Mutating an antibody Fv against KhpA

The target is the bacterial RNA-binding protein KhpA: MKDLVEFIAKSLVDHPEEVRVDEVRRGEATVVELRVAPDDLGRVIGRQGRTARAMRNLIAAAERGGSRTILDILD

The starting Fv, numbered sequentially along each chain: VH: QVQLKQSGPGLVQPGGSLSITCTVSGFSLSDYSTHWVRQSPGKGLEWLGVIYLSDSTRYNTPFTSRLSINKDNSKSQVFFKMNSLQSNDTAIYYCARAGENGISYLAYWGQGTLVTVSA VL: DIQMTQSPVILSVSPGERVSFSCRASQSINDKLHWYQQRTNGSPRLLIKYADDLESGIPSRFSGSGSGTDFTLSINSVESEDIADYYCQQSIRSPYTFGAGTKLELK

Every structure and outcome here comes from computation, not from measurement.

Design 1. Seemingly, the light-chain Asp52→Thr/Arg93→Tyr variant has lower predicted affinity than the parent sequence, here the starting Fv. In the parent, Asp52 hydrogen-bonds to target Gln48, and Arg93 forms a salt bridge with target Asp39. The variant cannot be placed reliably, but tyrosine has no positive charge to offer Asp39, which may be part of the cost.

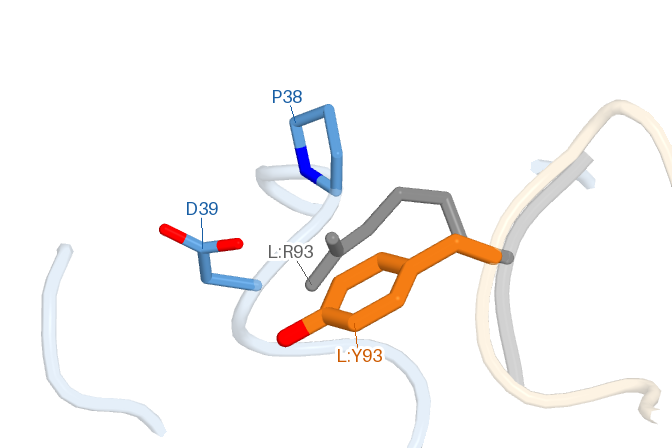
Light-chain Arg93→Tyr laid onto the parent's pose near target Pro38 and Asp39, with the old side chain gray, the new one orange and target residues blue. These views use one predicted model apiece and draw its polar contacts as dashes; the description keeps to bonds found in a majority of the models.

Design 2. As for light-chain Tyr50→Met/Asp52→Phe, the binder ends up with much weaker predicted binding. Both original residues meet one target loop: Tyr50 lies against Gln48 and Gly49, and Asp52 hydrogen-bonds to Gln48. The new pose is uncertain. Plausibly, two nonpolar side chains suit this polar loop poorly, and phenylalanine cannot replace the hydrogen bond.

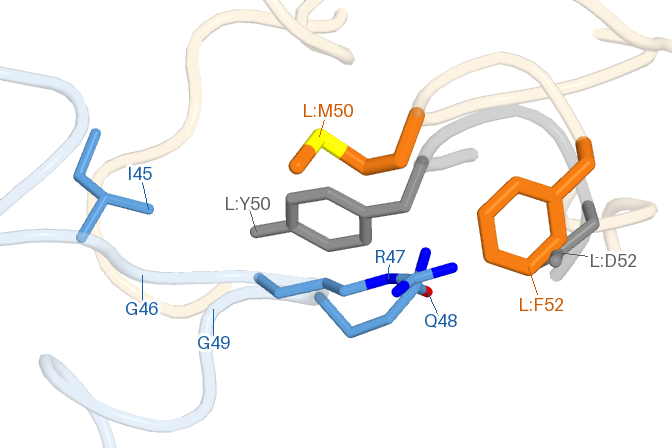
Light-chain Tyr50→Met/Asp52→Phe beside target residues Ile45 to Gly49.

Design 3. The heavy-chain Asn101→Pro/light-chain Tyr50→Asp variant is expected to bind less avidly than the parent sequence. Asn101 rests on target Arg56 and hydrogen-bonds to it through both backbone and side chain. Proline restricts the backbone and lacks a polar side chain, while aspartate lacks the broad ring of Tyr50. With no dependable pose, either mutation could be responsible.

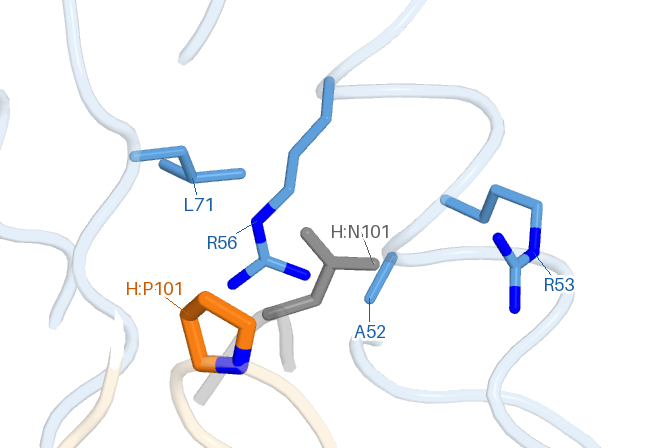
Heavy-chain Asn101→Pro near target Arg53, Arg56 and Leu71.

Design 4. In terms of predicted binding, light-chain Tyr50→Leu/Ser94→Arg is a step backward. Ser94 only grazes target Asp75, and although arginine could in principle pair with that acid, the model settles on no pose to show it. Leucine may also fit the target's Gln48–Gly49 loop less well than a flat ring.

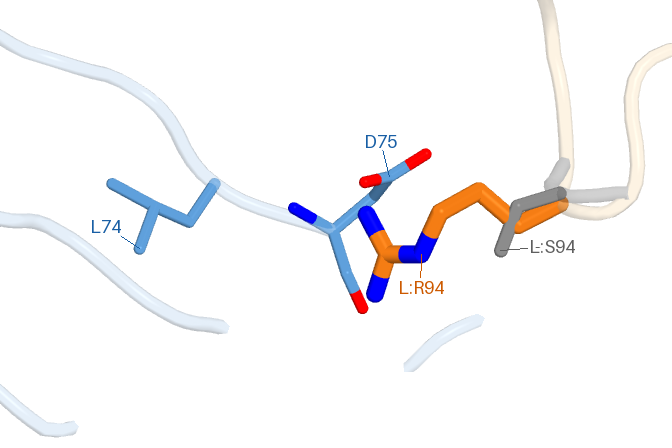
Light-chain Ser94→Arg laid onto the parent's pose near target Leu74 and Asp75.

Design 5. The heavy-chain Ser54→Ala/Ser104→Leu variant seems to have far higher computed affinity, and it becomes the parent sequence. Ala54 gives up serine's hydrogen bond to target Glu33, keeps the backbone bond to Arg26, and sits against Val24 as well as Val31. A methyl group plausibly suits these strand valines better than a hydroxyl. Leu104 brushes target Leu41, where serine had no steady contact, so it may contribute too. The gain comes even though heavy-chain Asn101 loses its backbone bond to target Arg56 and heavy-chain Ile103 leaves target Ile45.

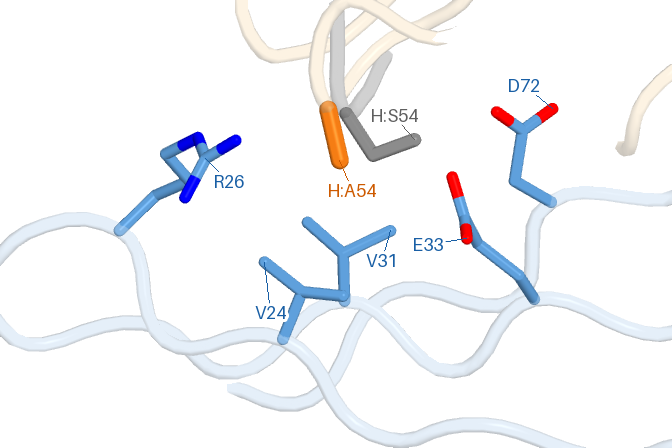
Heavy-chain Ser54→Ala among target Val24, Arg26, Val31 and Glu33.

Design 6. With heavy-chain Ser30→Ile/Asn101→Asp, the binder ends up binding far better in the model, and both mutations are carried forward. Ser30 hardly reaches target Ile70, whereas Ile30 nestles against Arg26, Val31 and Ile70, probably covering more of the nonpolar strand surface. Heavy-chain Leu53 loses its own contact with Ile70. Asp101 trades the side-chain hydrogen bond to target Arg56 for a backbone one and leans on Leu71 and Asp72, although its charge lies close to the like charge of Asp72. The two contributions cannot be separated here.

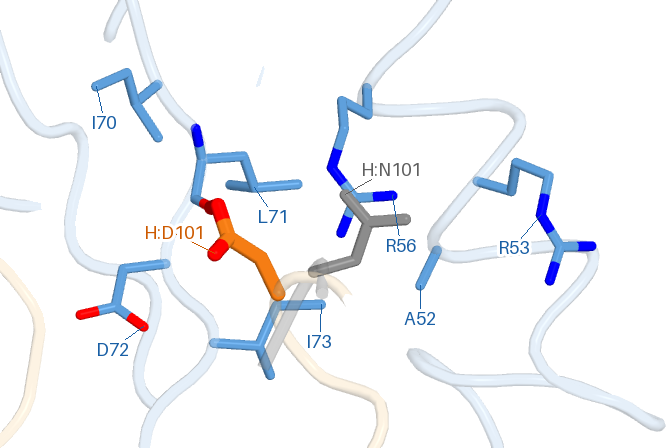
Heavy-chain Asn101→Asp near target Arg56, Leu71 and Asp72.

Design 7. The heavy-chain Asp101→Gly/light-chain Asn30→Gln variant is predicted to bind about as well as the parent sequence, which is retained. Gly101 keeps the backbone bond to target Arg56 but sheds both the packing on Leu71 and Asp72 and the charge conflict, changes that may cancel. Gln30 just reaches target Gly42, where asparagine had no stable partner.

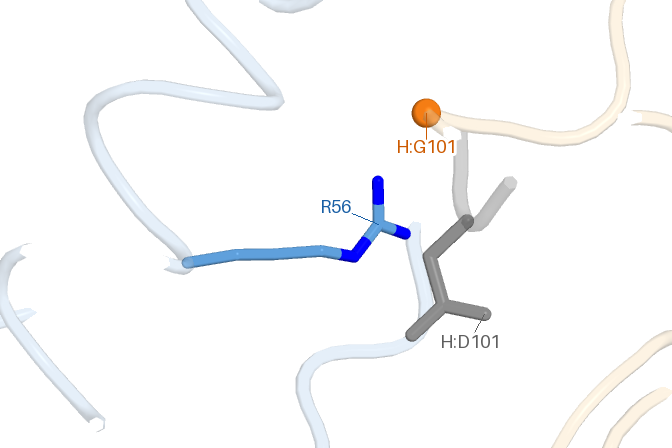
Heavy-chain Asp101→Gly near target Arg56, with the parent laid onto the new pose.

Design 8. For modelled binding, heavy-chain Tyr52→Arg/light-chain Tyr50→Gly is a large step backward. Tyr52 lies across target Asp72 and Leu74 and hydrogen-bonds to the Asp75 backbone. Arg52 still touches Leu74, and gains a salt bridge with Asp72 and a bond to the Ile73 backbone. However, Gly50 abandons target Ile45, Gln48 and Gly49, and heavy-chain Ser56 loses its bonds to target Glu33 and Arg35. The new salt bridge apparently cannot pay for these losses.

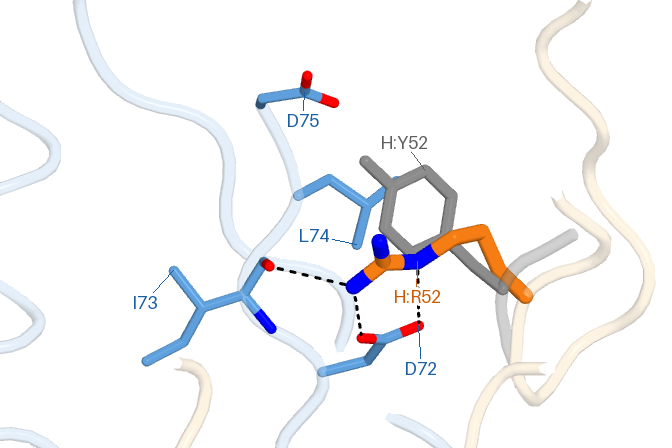
Heavy-chain Tyr52→Arg beside target residues Asp72 to Asp75.

Design 9. Seemingly, the predicted affinity of the heavy-chain Arg58→Ile/light-chain Tyr50→Asn variant is far below the parent's. Arg58 rests on target Asp75 and hydrogen-bonds to its backbone, a bond that an isoleucine side chain cannot make. Asparagine offers less surface than Tyr50 for target Ile45, Gln48 and Gly49. These are only possible causes, since the variant's placement is unresolved.

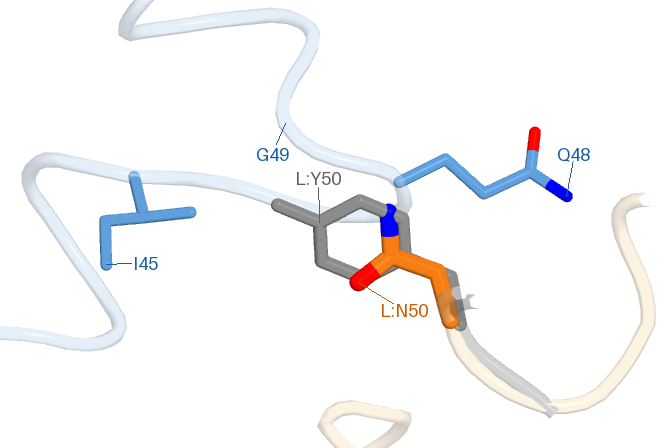
Light-chain Tyr50→Asn laid onto the parent's pose near target Ile45, Gln48 and Gly49.

Design 10. As for heavy-chain Ala54→Gly/light-chain Tyr50→Asn, modelled binding ends up much worse. Gly54 makes backbone bonds to target Arg26 and Asp72 but has no methyl for Val24 and Val31, and neighboring Leu53 also leaves Val31. Asn50 keeps only Gln48 of tyrosine's three target partners. Lost packing at both sites probably outweighs the gains, which include a salt bridge between heavy-chain Asp101 and target Arg56.

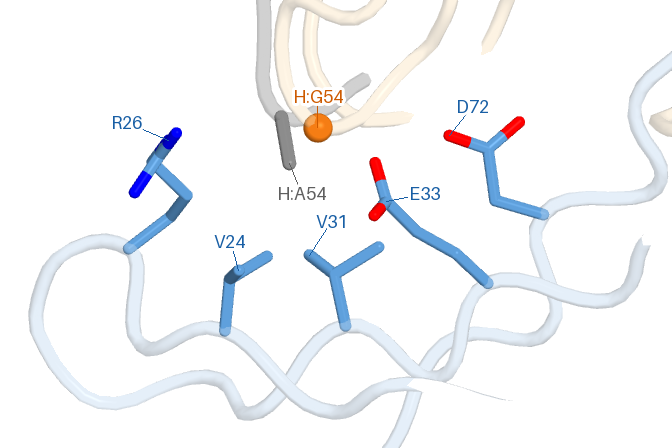
Heavy-chain Ala54→Gly near target Val24, Arg26, Val31 and Asp72.

Design 11. The heavy-chain Ile30→Thr/Asp101→Asn variant is expected to bind far less avidly than the parent sequence. The smaller, more polar Thr30 only skims target Arg26, Val31 and Ile70. Asn101 rests on target Arg56 without the backbone bond. Because glycine was tolerated at 101 in design 7, the lost isoleucine packing is the likelier cause, although glycine did preserve that bond.

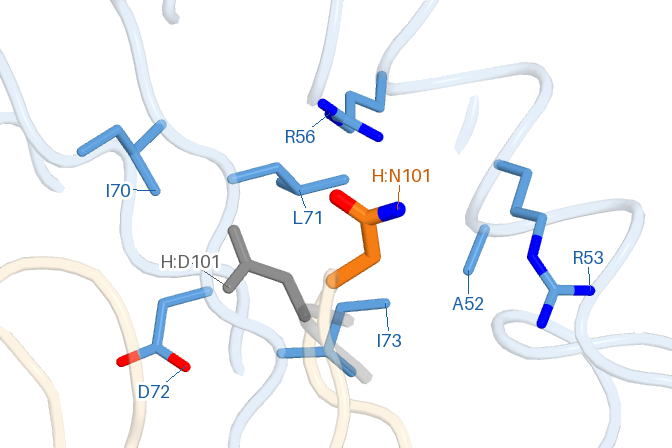
Heavy-chain Asp101→Asn near target Arg56, Leu71 and Asp72.

Design 12. In terms of predicted binding, heavy-chain Glu100→Trp/Asp101→Val is neither a gain nor a loss, so the parent sequence stands. Trp100 replaces a salt bridge to target Arg56 with packing on Arg53 and Arg56. Val101 touches target Arg56 and Leu71, dropping both the backbone bond and the charge conflict with Asp72. Packing along the arginine side chains can apparently substitute for polar contacts here.

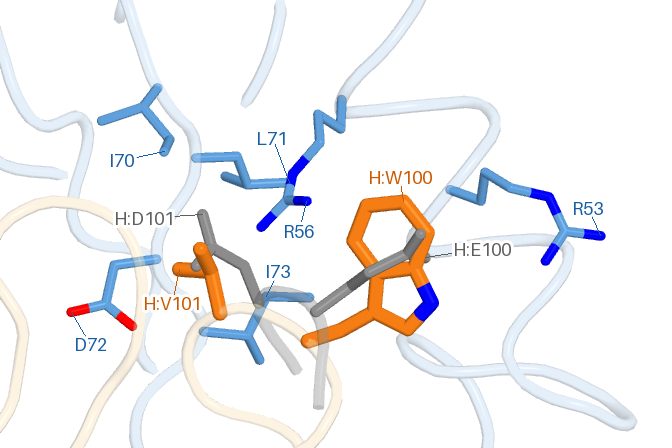
Heavy-chain Glu100→Trp/Asp101→Val near target Arg53, Arg56 and Leu71.

Design 13. The computed affinity of the heavy-chain Ala54→Ser/Asp55→Asn variant appears far lower than the parent's. Ser54 regains its hydrogen bond to target Glu33 but leaves Val24 and Val31, and heavy-chain Ile30 and Leu53 also lose Val31. Neutral Asn55 keeps only a faint contact with target Arg26 in place of a salt bridge. Both the lost packing and the lost charge pair may matter.

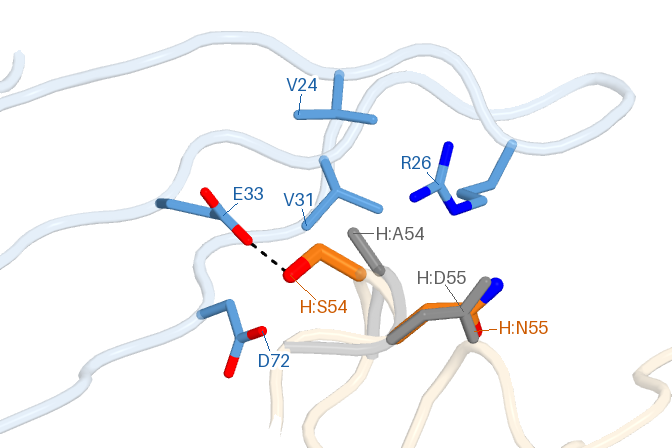
Heavy-chain Ala54→Ser/Asp55→Asn near target Val24, Arg26, Val31 and Glu33.

Design 14. With heavy-chain Arg58→Lys/light-chain Asn30→Gln, the binder ends up with better predicted binding, and this becomes the parent sequence. Lys58 keeps arginine's packing and backbone bond at target Asp75 and adds a salt bridge, while light-chain Tyr96 gains packing on the same residue. Gln30 again only grazes target Gly42. It brought no evident gain in design 7, so lysine is the more probable source, though neither mutation is tested alone.

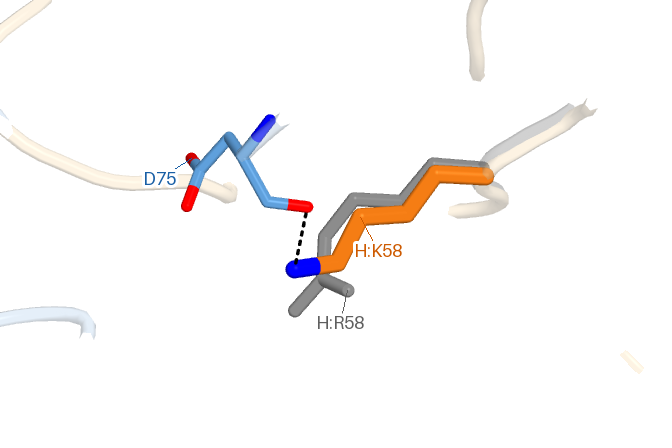
Heavy-chain Arg58→Lys beside target Asp75.

Design 15. The heavy-chain Ala54→Val/Lys58→Arg variant is predicted to bind much less avidly than the parent sequence. Val54 contacts target Val24, Arg26 and Val31 but loses the backbone bond to Arg26, perhaps because its branched side chain is too bulky. Arg58 now matches lysine's contacts with target Asp75, salt bridge included, so that bridge alone cannot explain a preference for lysine. Light-chain Tyr96 does lose its packing on Asp75.

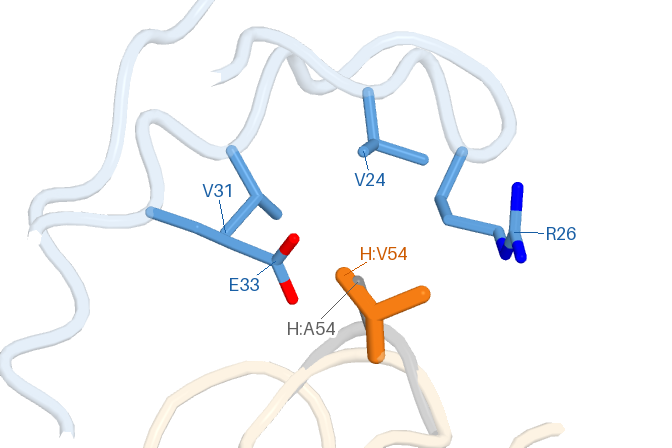
Heavy-chain Ala54→Val among target Val24, Arg26 and Val31.

Design 16. For computed binding, heavy-chain Ala54→Gly/light-chain Tyr96→Phe is a step backward. Gly54 keeps the backbone bond to target Arg26, but it and Leu53 again lose their valine packing. Without the hydroxyl, Phe96 cannot hydrogen-bond to target Asp75 and makes only glancing contact, and heavy-chain Lys58 stops packing there too. Either site could account for the decline.

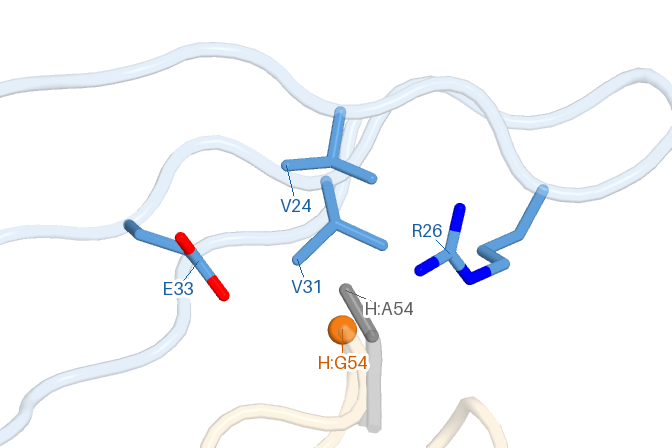
Heavy-chain Ala54→Gly near target Val24, Arg26 and Val31.

Design 17. Seemingly, the heavy-chain Leu53→Ile/light-chain Tyr96→Glu variant has lower predicted affinity than the parent sequence. Ile53 reproduces leucine's packing on target Val31 and Asp72 and its backbone bond to Asp72, although heavy-chain Ile30 loses Val31. Glu96 replaces tyrosine's bond and packing with a negative charge beside target Asp75, and light-chain Ser94 loses a hydrogen bond there. Repulsion is a plausible cause.

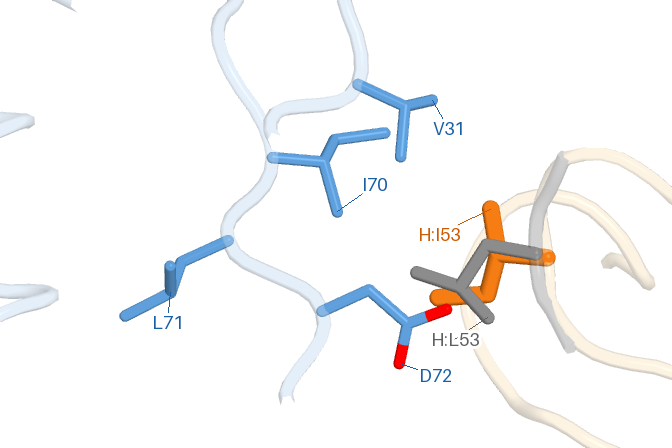
Heavy-chain Leu53→Ile near target Val31, Ile70 and Asp72.

Design 14 is the best overall, with a confidently modelled interface and far stronger predicted binding than the start. It carries heavy-chain Ser30→Ile/Ser54→Ala/Arg58→Lys/Asn101→Asp/Ser104→Leu and light-chain Asn30→Gln.

Its sequence is: VH: QVQLKQSGPGLVQPGGSLSITCTVSGFSLIDYSTHWVRQSPGKGLEWLGVIYLADSTKYNTPFTSRLSINKDNSKSQVFFKMNSLQSNDTAIYYCARAGEDGILYLAYWGQGTLVTVSA VL: DIQMTQSPVILSVSPGERVSFSCRASQSIQDKLHWYQQRTNGSPRLLIKYADDLESGIPSRFSGSGSGTDFTLSINSVESEDIADYYCQQSIRSPYTFGAGTKLELK

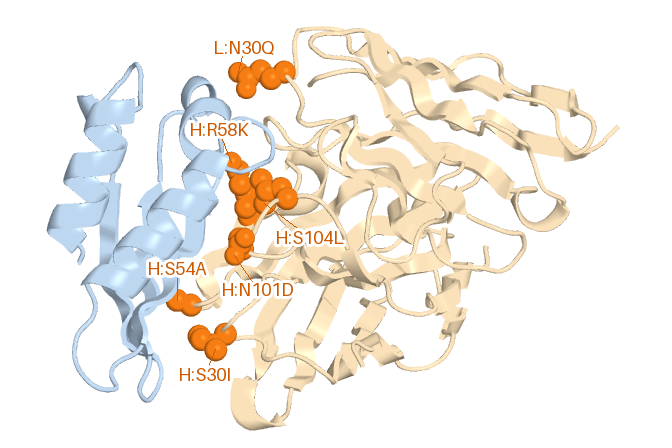
The final complex, with the target pale blue, the binder pale orange and side chains that differ from the start as orange spheres.

The predictions, all drawn from paired mutations, favor close nonpolar packing on the target strands around Val24, Val31 and Ile70. Heavy-chain Ile30, Leu53 and Ala54 supply it, and variants with glycine, serine or valine at 54 all fare worse than their alanine parents. Around this patch, the favored design pairs heavy-chain Asp31 and Asp55 with target Arg68 and Arg26, and light-chain Arg93 with target Asp39.

At target Asp75, the models favor a positive charge and hydrogen-bond donors: heavy-chain Lys58 and Tyr52, and light-chain Ser94 and Tyr96. The target's Gly46–Gly49 loop appears to want the ring of light-chain Tyr50, flanked by polar Asp31, Lys32 and Asp52 of that chain. Heavy-chain positions 100 and 101, facing target Arg56, are more permissive. The predictions argue against replacing the interface tyrosines, putting an acid beside Asp75, or trading snug packing for an extra polar bond.